Biochemist: The target is large ribosomal subunit protein uL24: MARAKRPDASVAVAKPHVKRGDTVQVLSGKDRGKRGTVKSVSPKNGTATVEGLNIVKRHTKPRPAGGAMSSTEAGGIIEKESPLRLSKLMYVCPKCQAPSRTKSEVHAGVRERVCRRCGEVAERPGKG

The starting minibinder is: GEEDYRYYRELARALARVIEEGRGLSEQELANEFYNRFNEISKKYGRKYDDEYYKIFRALLKIMRRLIREGKYKFSERDVEEIIEELLRELNQ

In silico complex, binder last:
């Protein structure tokens, strides 16, 4: 029998405090104080991508097709958001327009995030 | 004070530029773009992240939304002065 590991244990993942479509503010690092809209959340990695923040440049390779048939794909610079740690992000309430903590409440059988500063129910755009 | 007026003038100019440059952006994208410029200017003037800071930002967002709704996408210096006056009215209630 091979001695290969079977690391099939599930790892508990903390629930993200932000969701796709939220506006967030960066709390530390080079983008400290900036805001953007969450594009994606990776709960497994504890990260999120935020539109317009933590941009990295990637050089696309020209195609080495041996001919010029696909030469329109010449190399270029692609800018893309690199993941940010969730611990560096704070939800921004759309009513207060300020970084705010949230709490979870159940209203009419639906669990909703509520802004601790003003009490407004957080929006959940892009639910899905 | 006069230092506050310079601050408001820079904010109003930034607001106008965001509207002029941001044609085609969503409302939320415009708000985020303006916030980032608002934050840069505010740091330049030594402003802190307190209730007044966010009150000023919210007032300017309200003005931005009105200007976009009215189809205003080109701004003269007189228009900038009008933005400042509206901001001051919003801040006084």
């Amino acid at each position: 029998m091979a001695r290969a590991k079977r690391p099939d244990a599930s790892v508990a993942v903390a629930k993200p405090h932000v969701k796709r479509g939220d506006t967030v503010q960066v709390l530390s690092g080079k983008d400290r104080g900036k805001r953007g809209t969450v594009k994606s959340v990776s709960p497994k990695n504890g990260t999120a991508t935020v539109e317009g923040l933590n941009i990295v440049k990637r050089h696309t390779k020209p195609r080495p097709a041996g001919g010029a048939m696909s030469s329109t794909e010449a190399g270029g610079i692609i800018e893309k958001e690199s993941p940010l740690r969730l611990s560096k992000l704070m939800y921004v309430c759309p009513k207060c327009q300020a970084p705010s903590r949230t709490k979870s409440e159940v209203h009419a059988g639906v669990r909703e995030r509520v802004c601790r500063r003003c009490g407004e129910v957080a929006e959940r755009p892009g639910k899905g | 004070g006069e230092e506050d007026y310079r601050y408001y003038r820079e904010l109003a100019r930034a607001l106008a530029r965001v509207i002029e440059e941001g044609r085609g952006l969503s409302e939320q994208e415009l708000a985020n773009e303006f916030y980032n410029r608002f934050n840069e200017i505010s740091k330049k003037y030594g402003r802190k992240y307190d209730d007044e800071y966010y009150k000023i930002f919210r007032a300017l967002l309200k003005i931005m939304r009105r200007l976009i709704r009215e189809g205003k996408y080109k701004f003269s210096e007189r228009d900038v002065e009008e933005i400042i006056e509206e901001l001051l009215r919003e801040l006084n209630q």

Structural biologist: Every structure and binding outcome here is a computed prediction, not a measurement.

Biochemist: Would F57M make the binder better?

Structural biologist: Probably not; predicted binding is worse. Phe57, on the binder's helix 3, rests against Gln97 in a target loop. Methionine is still hydrophobic, but trades a rigid ring for a flexible chain that may fill the space less well. The mutant cannot be placed reliably on the target, so its contacts are unknown. The starting design remains our baseline.

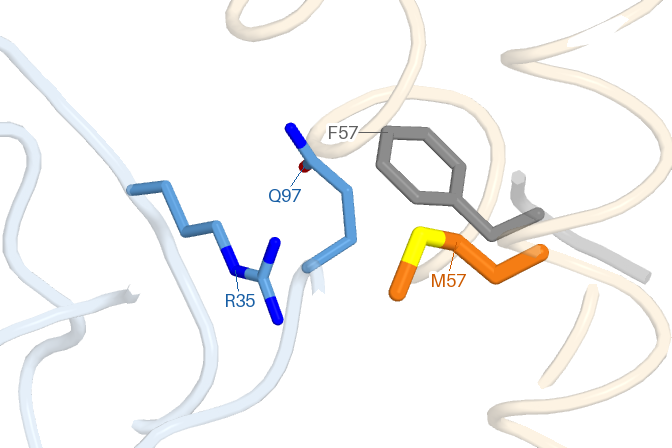
F57M is shown near target Arg35 and Gln97, with the old side chain gray, the new one orange and target residues blue. Throughout, dashed lines are the polar contacts of just the one model drawn; some don't hold up in repeat predictions, and the text doesn't count them.

Biochemist: Does the Y54F and F57L mutant enhance binding?

Structural biologist: No, it is predicted to reduce binding. Binder Tyr54, also on helix 3, lies against target Ala98 and Pro99, just along the loop from Phe57's partner. The mutations remove the hydroxyl at 54 and the ring at 57. Either loss might loosen the fit, but no dependable binding arrangement emerges, and their effects cannot be separated.

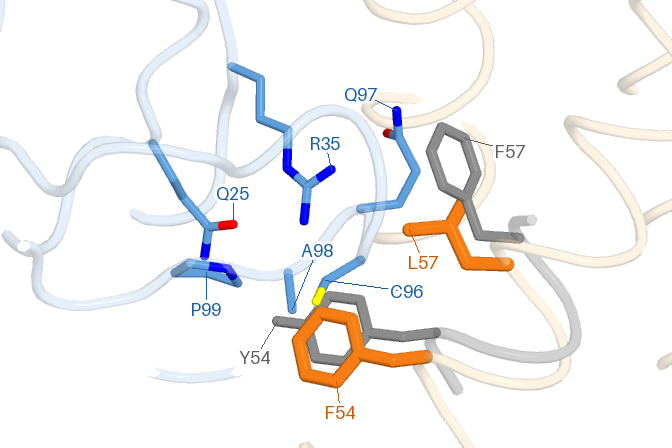
Y54F and F57L are shown with target residues including Gln97, Ala98 and Pro99.

Biochemist: How would you rate R65H for affinity: positive, negative or null?

Structural biologist: Null, by the prediction. Arg65 on the binder's helix 3 only grazes target Gln97, and the shorter histidine makes no lasting contact. There seems to be little to lose at this edge of the interface. The baseline keeps arginine.

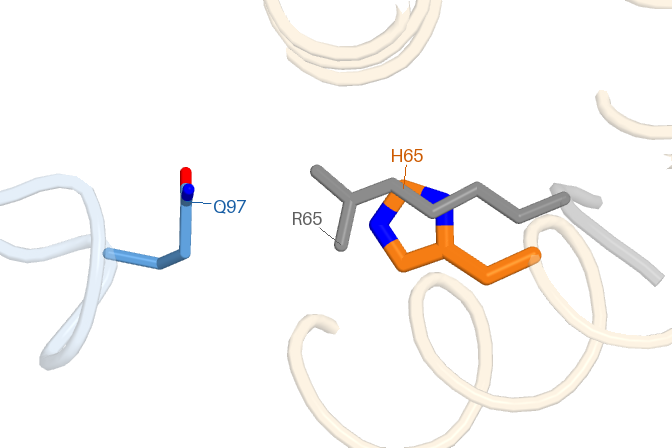
R65H is shown with target Gln97.

Biochemist: How would binding shift if the binder took on Y35Q?

Structural biologist: It is expected to weaken. Binder Tyr35, on helix 2, hydrogen-bonds to target Gln25 and lies against both that residue and target Arg35, in the strands. Glutamine can form hydrogen bonds too, but lacks the broad ring. That suggests the ring's packing matters, although the mutant's position on the target is too uncertain to check.

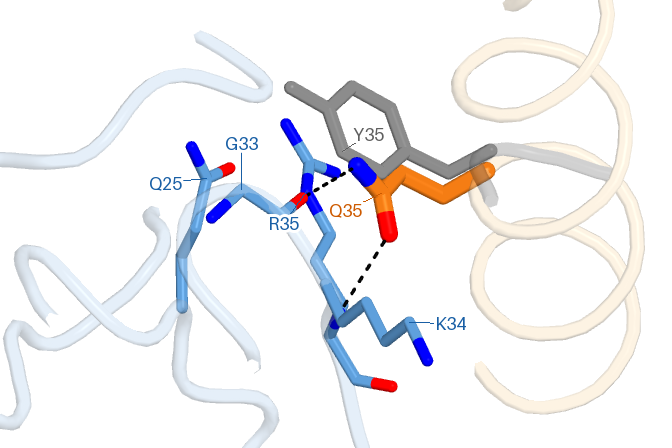
Y35Q is shown with target Gln25, Gly33, Lys34 and Arg35.

Biochemist: Following N36Y and F57M, how does the binder compare with the baseline?

Structural biologist: It is predicted to bind worse. Asn36 on the binder's helix 2 touches target Lys34 and hydrogen-bonds to the backbone of target Arg35. A bulky tyrosine would struggle to reproduce that close polar contact. However, there is no trustworthy model of this complex, and F57M is already unfavorable alone, so N36Y's own effect is unclear.

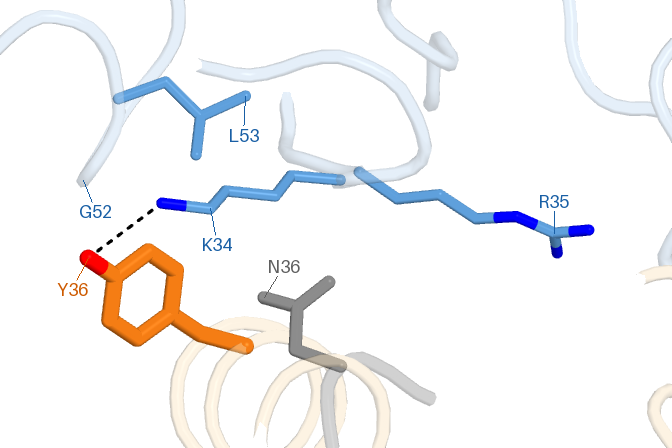
N36Y is shown with target Lys34, Arg35, Gly52 and Leu53.

Biochemist: Would N32Y improve the binder?

Structural biologist: Probably not; it looks worse in the prediction. Binder Asn32, on helix 2, sits over target Gly36 and hydrogen-bonds to Thr37. Glycine has no side chain, so a compact polar residue can approach the strand closely. Tyrosine may be too long to do the same job, though the mutant settles into no clear position. The baseline is still the starting design.

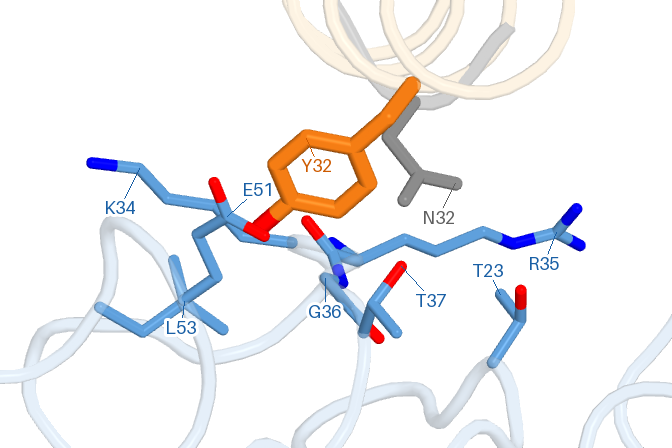
N32Y is overlaid on the earlier design's pose, near target Thr23, Gly36 and Thr37.

Biochemist: Does combining I19L, R37E and F57I enhance binding?

Structural biologist: Yes, predicted binding improves, and all three mutations enter the baseline. Binder positions 19, on helix 1, and 37, on helix 2, make no sustained target contact before or after. Ile57 only brushes target Gln97, where phenylalanine had fuller contact. Elsewhere, binder Gln28 gains a hydrogen bond to the backbone of target Gly21, while binder Tyr35 loses its bond to target Gln25. The helices may sit a little differently, but the contacts don't reveal which mutation helps.

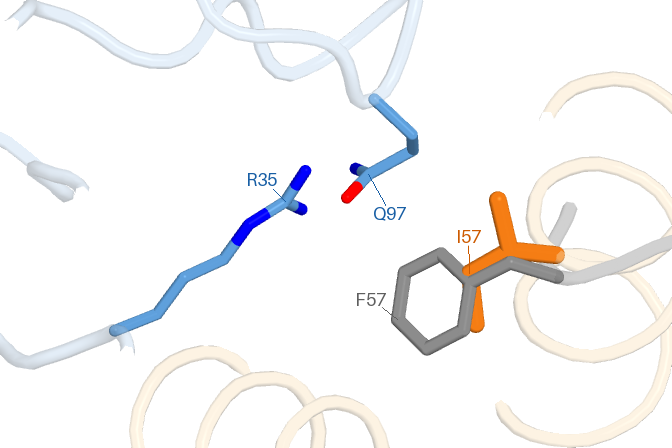
F57I is shown with target Arg35 and Gln97.

Biochemist: Are N32K, N36Q and L61Y together positive, negative or null for affinity?

Structural biologist: Strongly negative, as modelled. In the baseline, binder Asn32 hydrogen-bonds to target Thr23 and Thr37, and binder Asn36 to the backbone of target Arg35. Leu61, on the binder's helix 3, leans on target Gln97. Every replacement is larger, which could disturb the spacing at both the strands and the loop, but no reliable complex is available to show it.

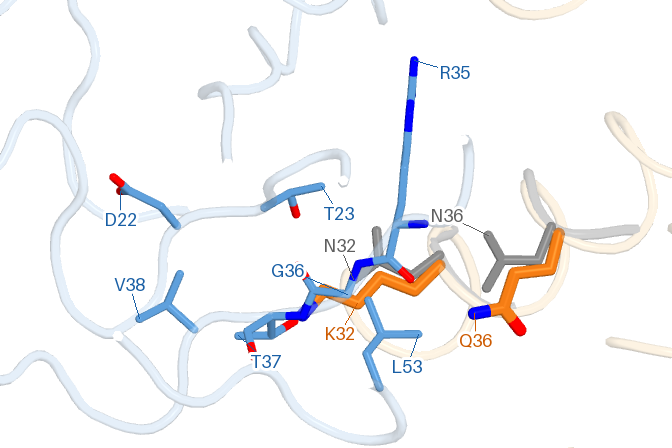
N32K and N36Q are overlaid on the earlier design's pose, near target Thr23, Arg35, Gly36 and Thr37.

Biochemist: How would binding shift with Q28Y, Y54M and R58W?

Structural biologist: It is predicted to weaken greatly. Binder Gln28, on helix 2, hydrogen-bonds to target Thr23 and the Gly21 backbone. On helix 3, Tyr54 covers target Ala98 and Pro99, while Arg58 bonds to the backbone of target Cys96. Big rings replace two flexible hydrogen-bonding side chains, and position 54 loses its ring. Any of these could hurt, and the mutant's placement is unresolved.

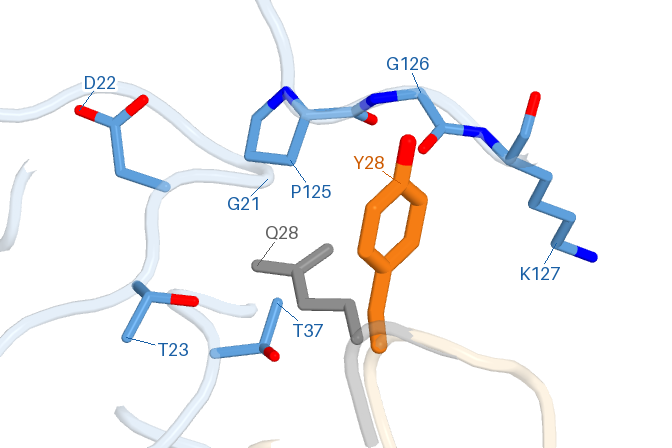
Q28Y is overlaid on the earlier design's pose, near target Gly21, Asp22, Thr23 and Thr37.

Biochemist: After N32F, N39S and L61N, how does the binder compare with the baseline?

Structural biologist: Its computed binding is far worse. Phenylalanine cannot make Asn32's side-chain hydrogen bonds to the target threonines. Asparagine at 61 puts a polar group where leucine meets target Gln97, and serine shortens Asn39, a helix 2 residue that only just reaches target Gly33. Losing the bonds at 32 is a plausible cause, but with three mutations and no credible bound structure, it remains a guess.

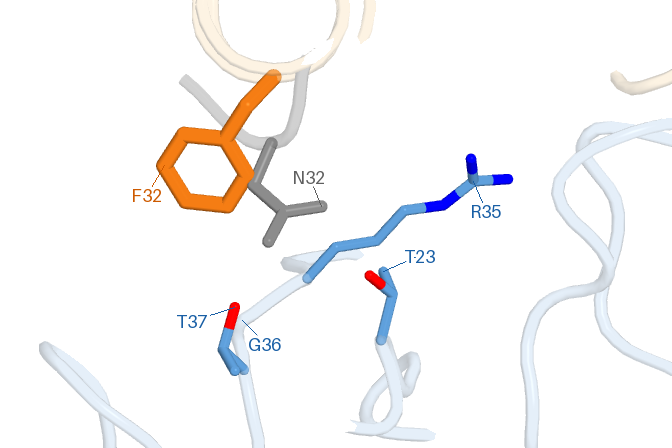
N32F is shown with target Thr23, Arg35, Gly36 and Thr37.

Biochemist: Would E27D with N39G make the binder better?

Structural biologist: Probably not; the prediction is far worse. Binder Glu27 has no persistent target contact and Asn39 only skims target Gly33, so the old contacts explain little, and the new ones cannot be assigned. Both positions lie in helix 2. Aspartate and especially glycine are poor helix formers, so the pair may destabilize the helix that carries much of the interface.

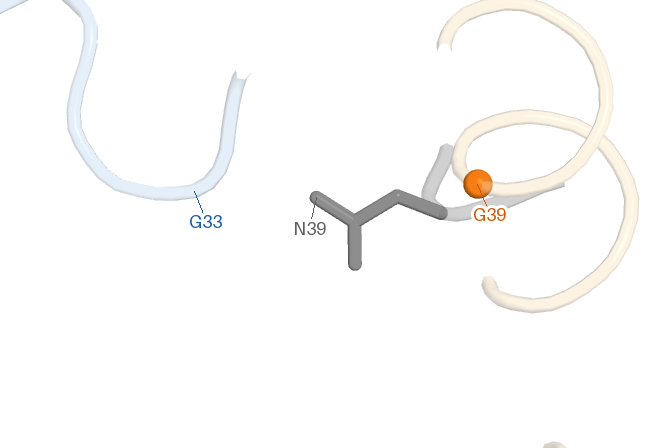
N39G is shown with target Gly33.

Biochemist: Does the N39Y mutant enhance binding?

Structural biologist: Yes, it is predicted to, and Tyr39 joins the baseline. Where asparagine hardly reaches target Gly33, tyrosine lies against both Gly33 and Arg32. This is a lone mutation, so the gain belongs to it. The larger ring probably spans a gap and buries surface that the short amide leaves exposed.

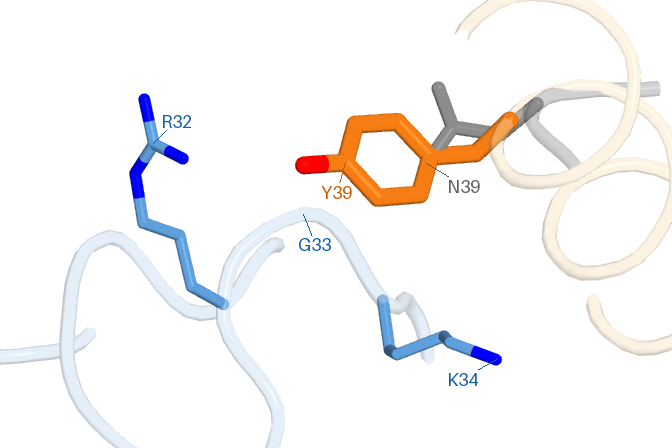
N39Y is shown with target Arg32, Gly33 and Lys34.

Biochemist: How do you rate E29K with K55R for affinity?

Structural biologist: Positive, according to the prediction, and both are carried forward. Glu29 on the binder's helix 2 sits close to target Glu51, where the negative charges should repel. Lys29 forms a salt bridge with that glutamate instead. Position 55, on helix 3, keeps its charge and has no stable target contact either way. The charge reversal is the likelier explanation, though no mutant isolates it.

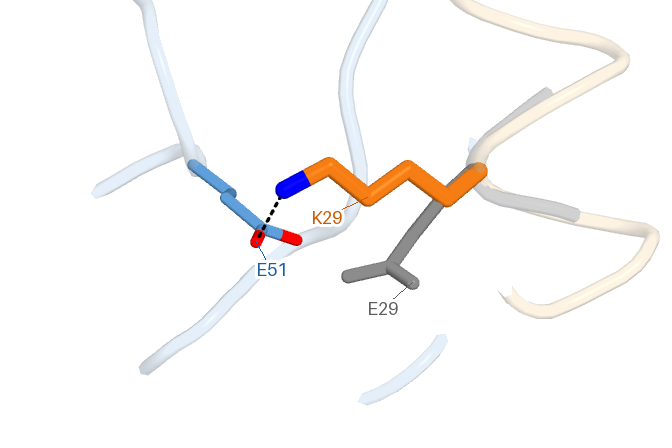
E29K is shown with target Glu51.

Biochemist: How would binding shift if the binder took on E10D and L61V?

Structural biologist: It is expected to stay about the same, so neither is kept. Binder position 10, on helix 1, doesn't engage the target, and Val61 still meets target Gln97 as leucine does. Other contacts trade off: for example, binder Arg65 gains a hydrogen bond to the backbone of target Pro94, while binder Tyr54 loses touch with Gln97. A smaller aliphatic side chain seems adequate at 61.

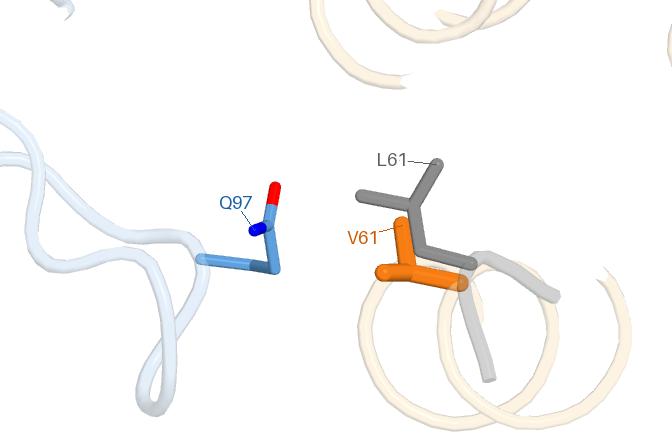
L61V is shown with target Gln97.

Biochemist: Following A31I, how does the binder compare with the baseline?

Structural biologist: It is predicted to bind far worse. Neither residue at this helix 2 position makes consistent target contact, but the neighbors suffer. Binder Gln28 loses its hydrogen bond to the target's Gly21 backbone and its contact with Thr37, and binder Asn32 loses its bond to target Thr23. The bulkier, branched isoleucine may shift the helix or crowd those side chains out of alignment.

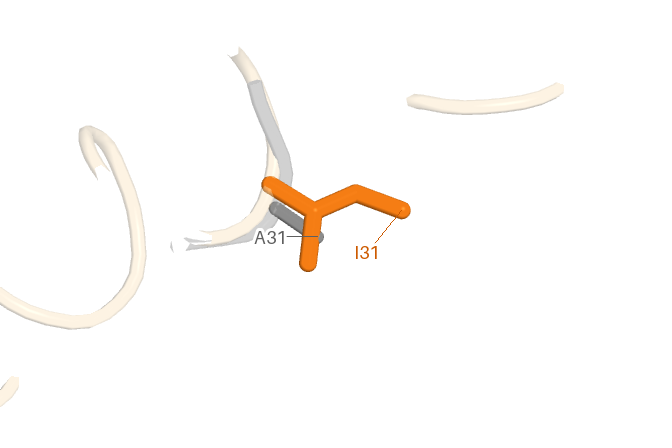
A31I is shown with no target residue close enough to be drawn.

Biochemist: Would N32Y with Y39H improve the binder?

Structural biologist: Probably not; modelled binding is much worse. Binder Tyr32 lies across target Arg35, Gly36 and Thr37, but lacks asparagine's hydrogen bonds to Thr23 and Thr37. Binder His39 still touches target Gly33 and bonds to the Arg32 backbone, yet gives up the Lys34 contact that Tyr39 has in this baseline. Binder Glu40 also loses its salt bridge to target Lys34. New contacts from binder Tyr35 apparently don't compensate. This agrees with N32Y being unfavorable alone, though Y39H may contribute.

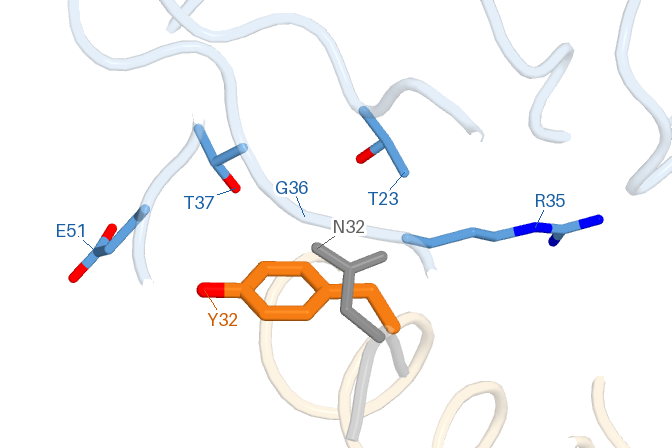
N32Y is shown with target Thr23, Arg35, Gly36, Thr37 and Glu51.

Biochemist: Does the N36Q mutant enhance binding?

Structural biologist: No, predicted binding falls sharply. Binder Asn36 rests against target Lys34 and hydrogen-bonds to the Arg35 backbone, whereas Gln36 holds no lasting contact. Binder Tyr35 and Tyr49 gain contacts, but Gln28, Asn32 and Glu40 each lose some packing. Glutamine has the same amide on a chain just one carbon longer. A strand backbone can hardly move to meet it, so exact reach probably matters here.

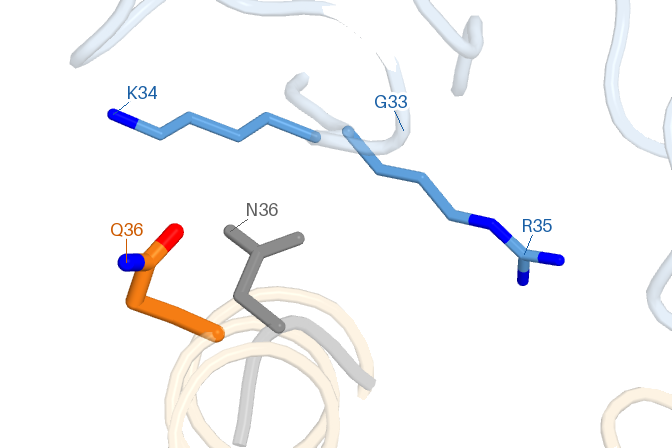
N36Q is shown with target Gly33, Lys34 and Arg35.

Biochemist: Which design comes out best overall?

Structural biologist: The one carrying I19L, E29K, R37E, N39Y, K55R and F57I. It is predicted to bind far better than the start, and its interface is modelled with confidence.

Its sequence is: GEEDYRYYRELARALARVLEEGRGLSEQKLANEFYNEFYEISKKYGRKYDDEYYRIIRALLKIMRRLIREGKYKFSERDVEEIIEELLRELNQ

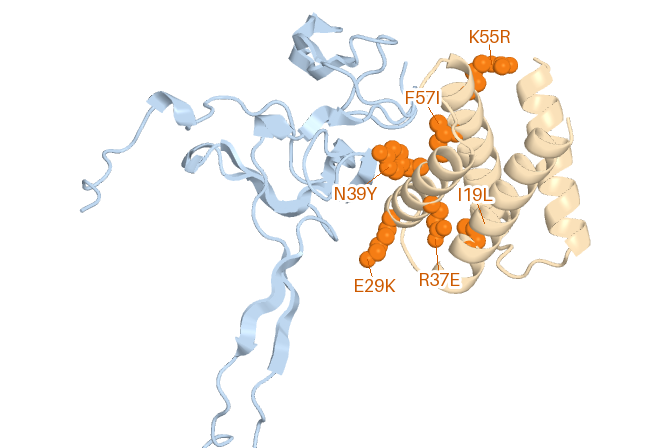
The final complex is shown with the target pale blue, the binder pale orange and side chains that differ from the start as orange spheres.

Biochemist: So what does this target want from a binder?

Structural biologist: The predictions favor precisely sized polar side chains where helix 2 meets the target's strands: Gln28 for target Gly21 and Thr23, Asn32 for target Thr23 and Thr37, and Asn36 for the backbone of target Arg35. They favor aromatic rings alongside, with Tyr35 against target Arg35 and Tyr39 against target Gly33 and Lys34. The best design also pairs opposite charges, Lys29 with target Glu51 and Glu40 with target Lys34.

On helix 3, the favored arrangement covers the target loop from Cys96 to Pro99, using Tyr54's ring, Arg58's hydrogen bond to the backbone and an aliphatic residue, leucine or valine, at 61. Isoleucine at 57 appears in a favorable combination, whereas methionine there is unfavorable.

The predictions argue against rings at binder position 32, a longer side chain at 36, extra bulk at 31 and removing the ring at 35. More tentatively, they discourage a negative charge facing target Glu51 and poor helix formers in helix 2.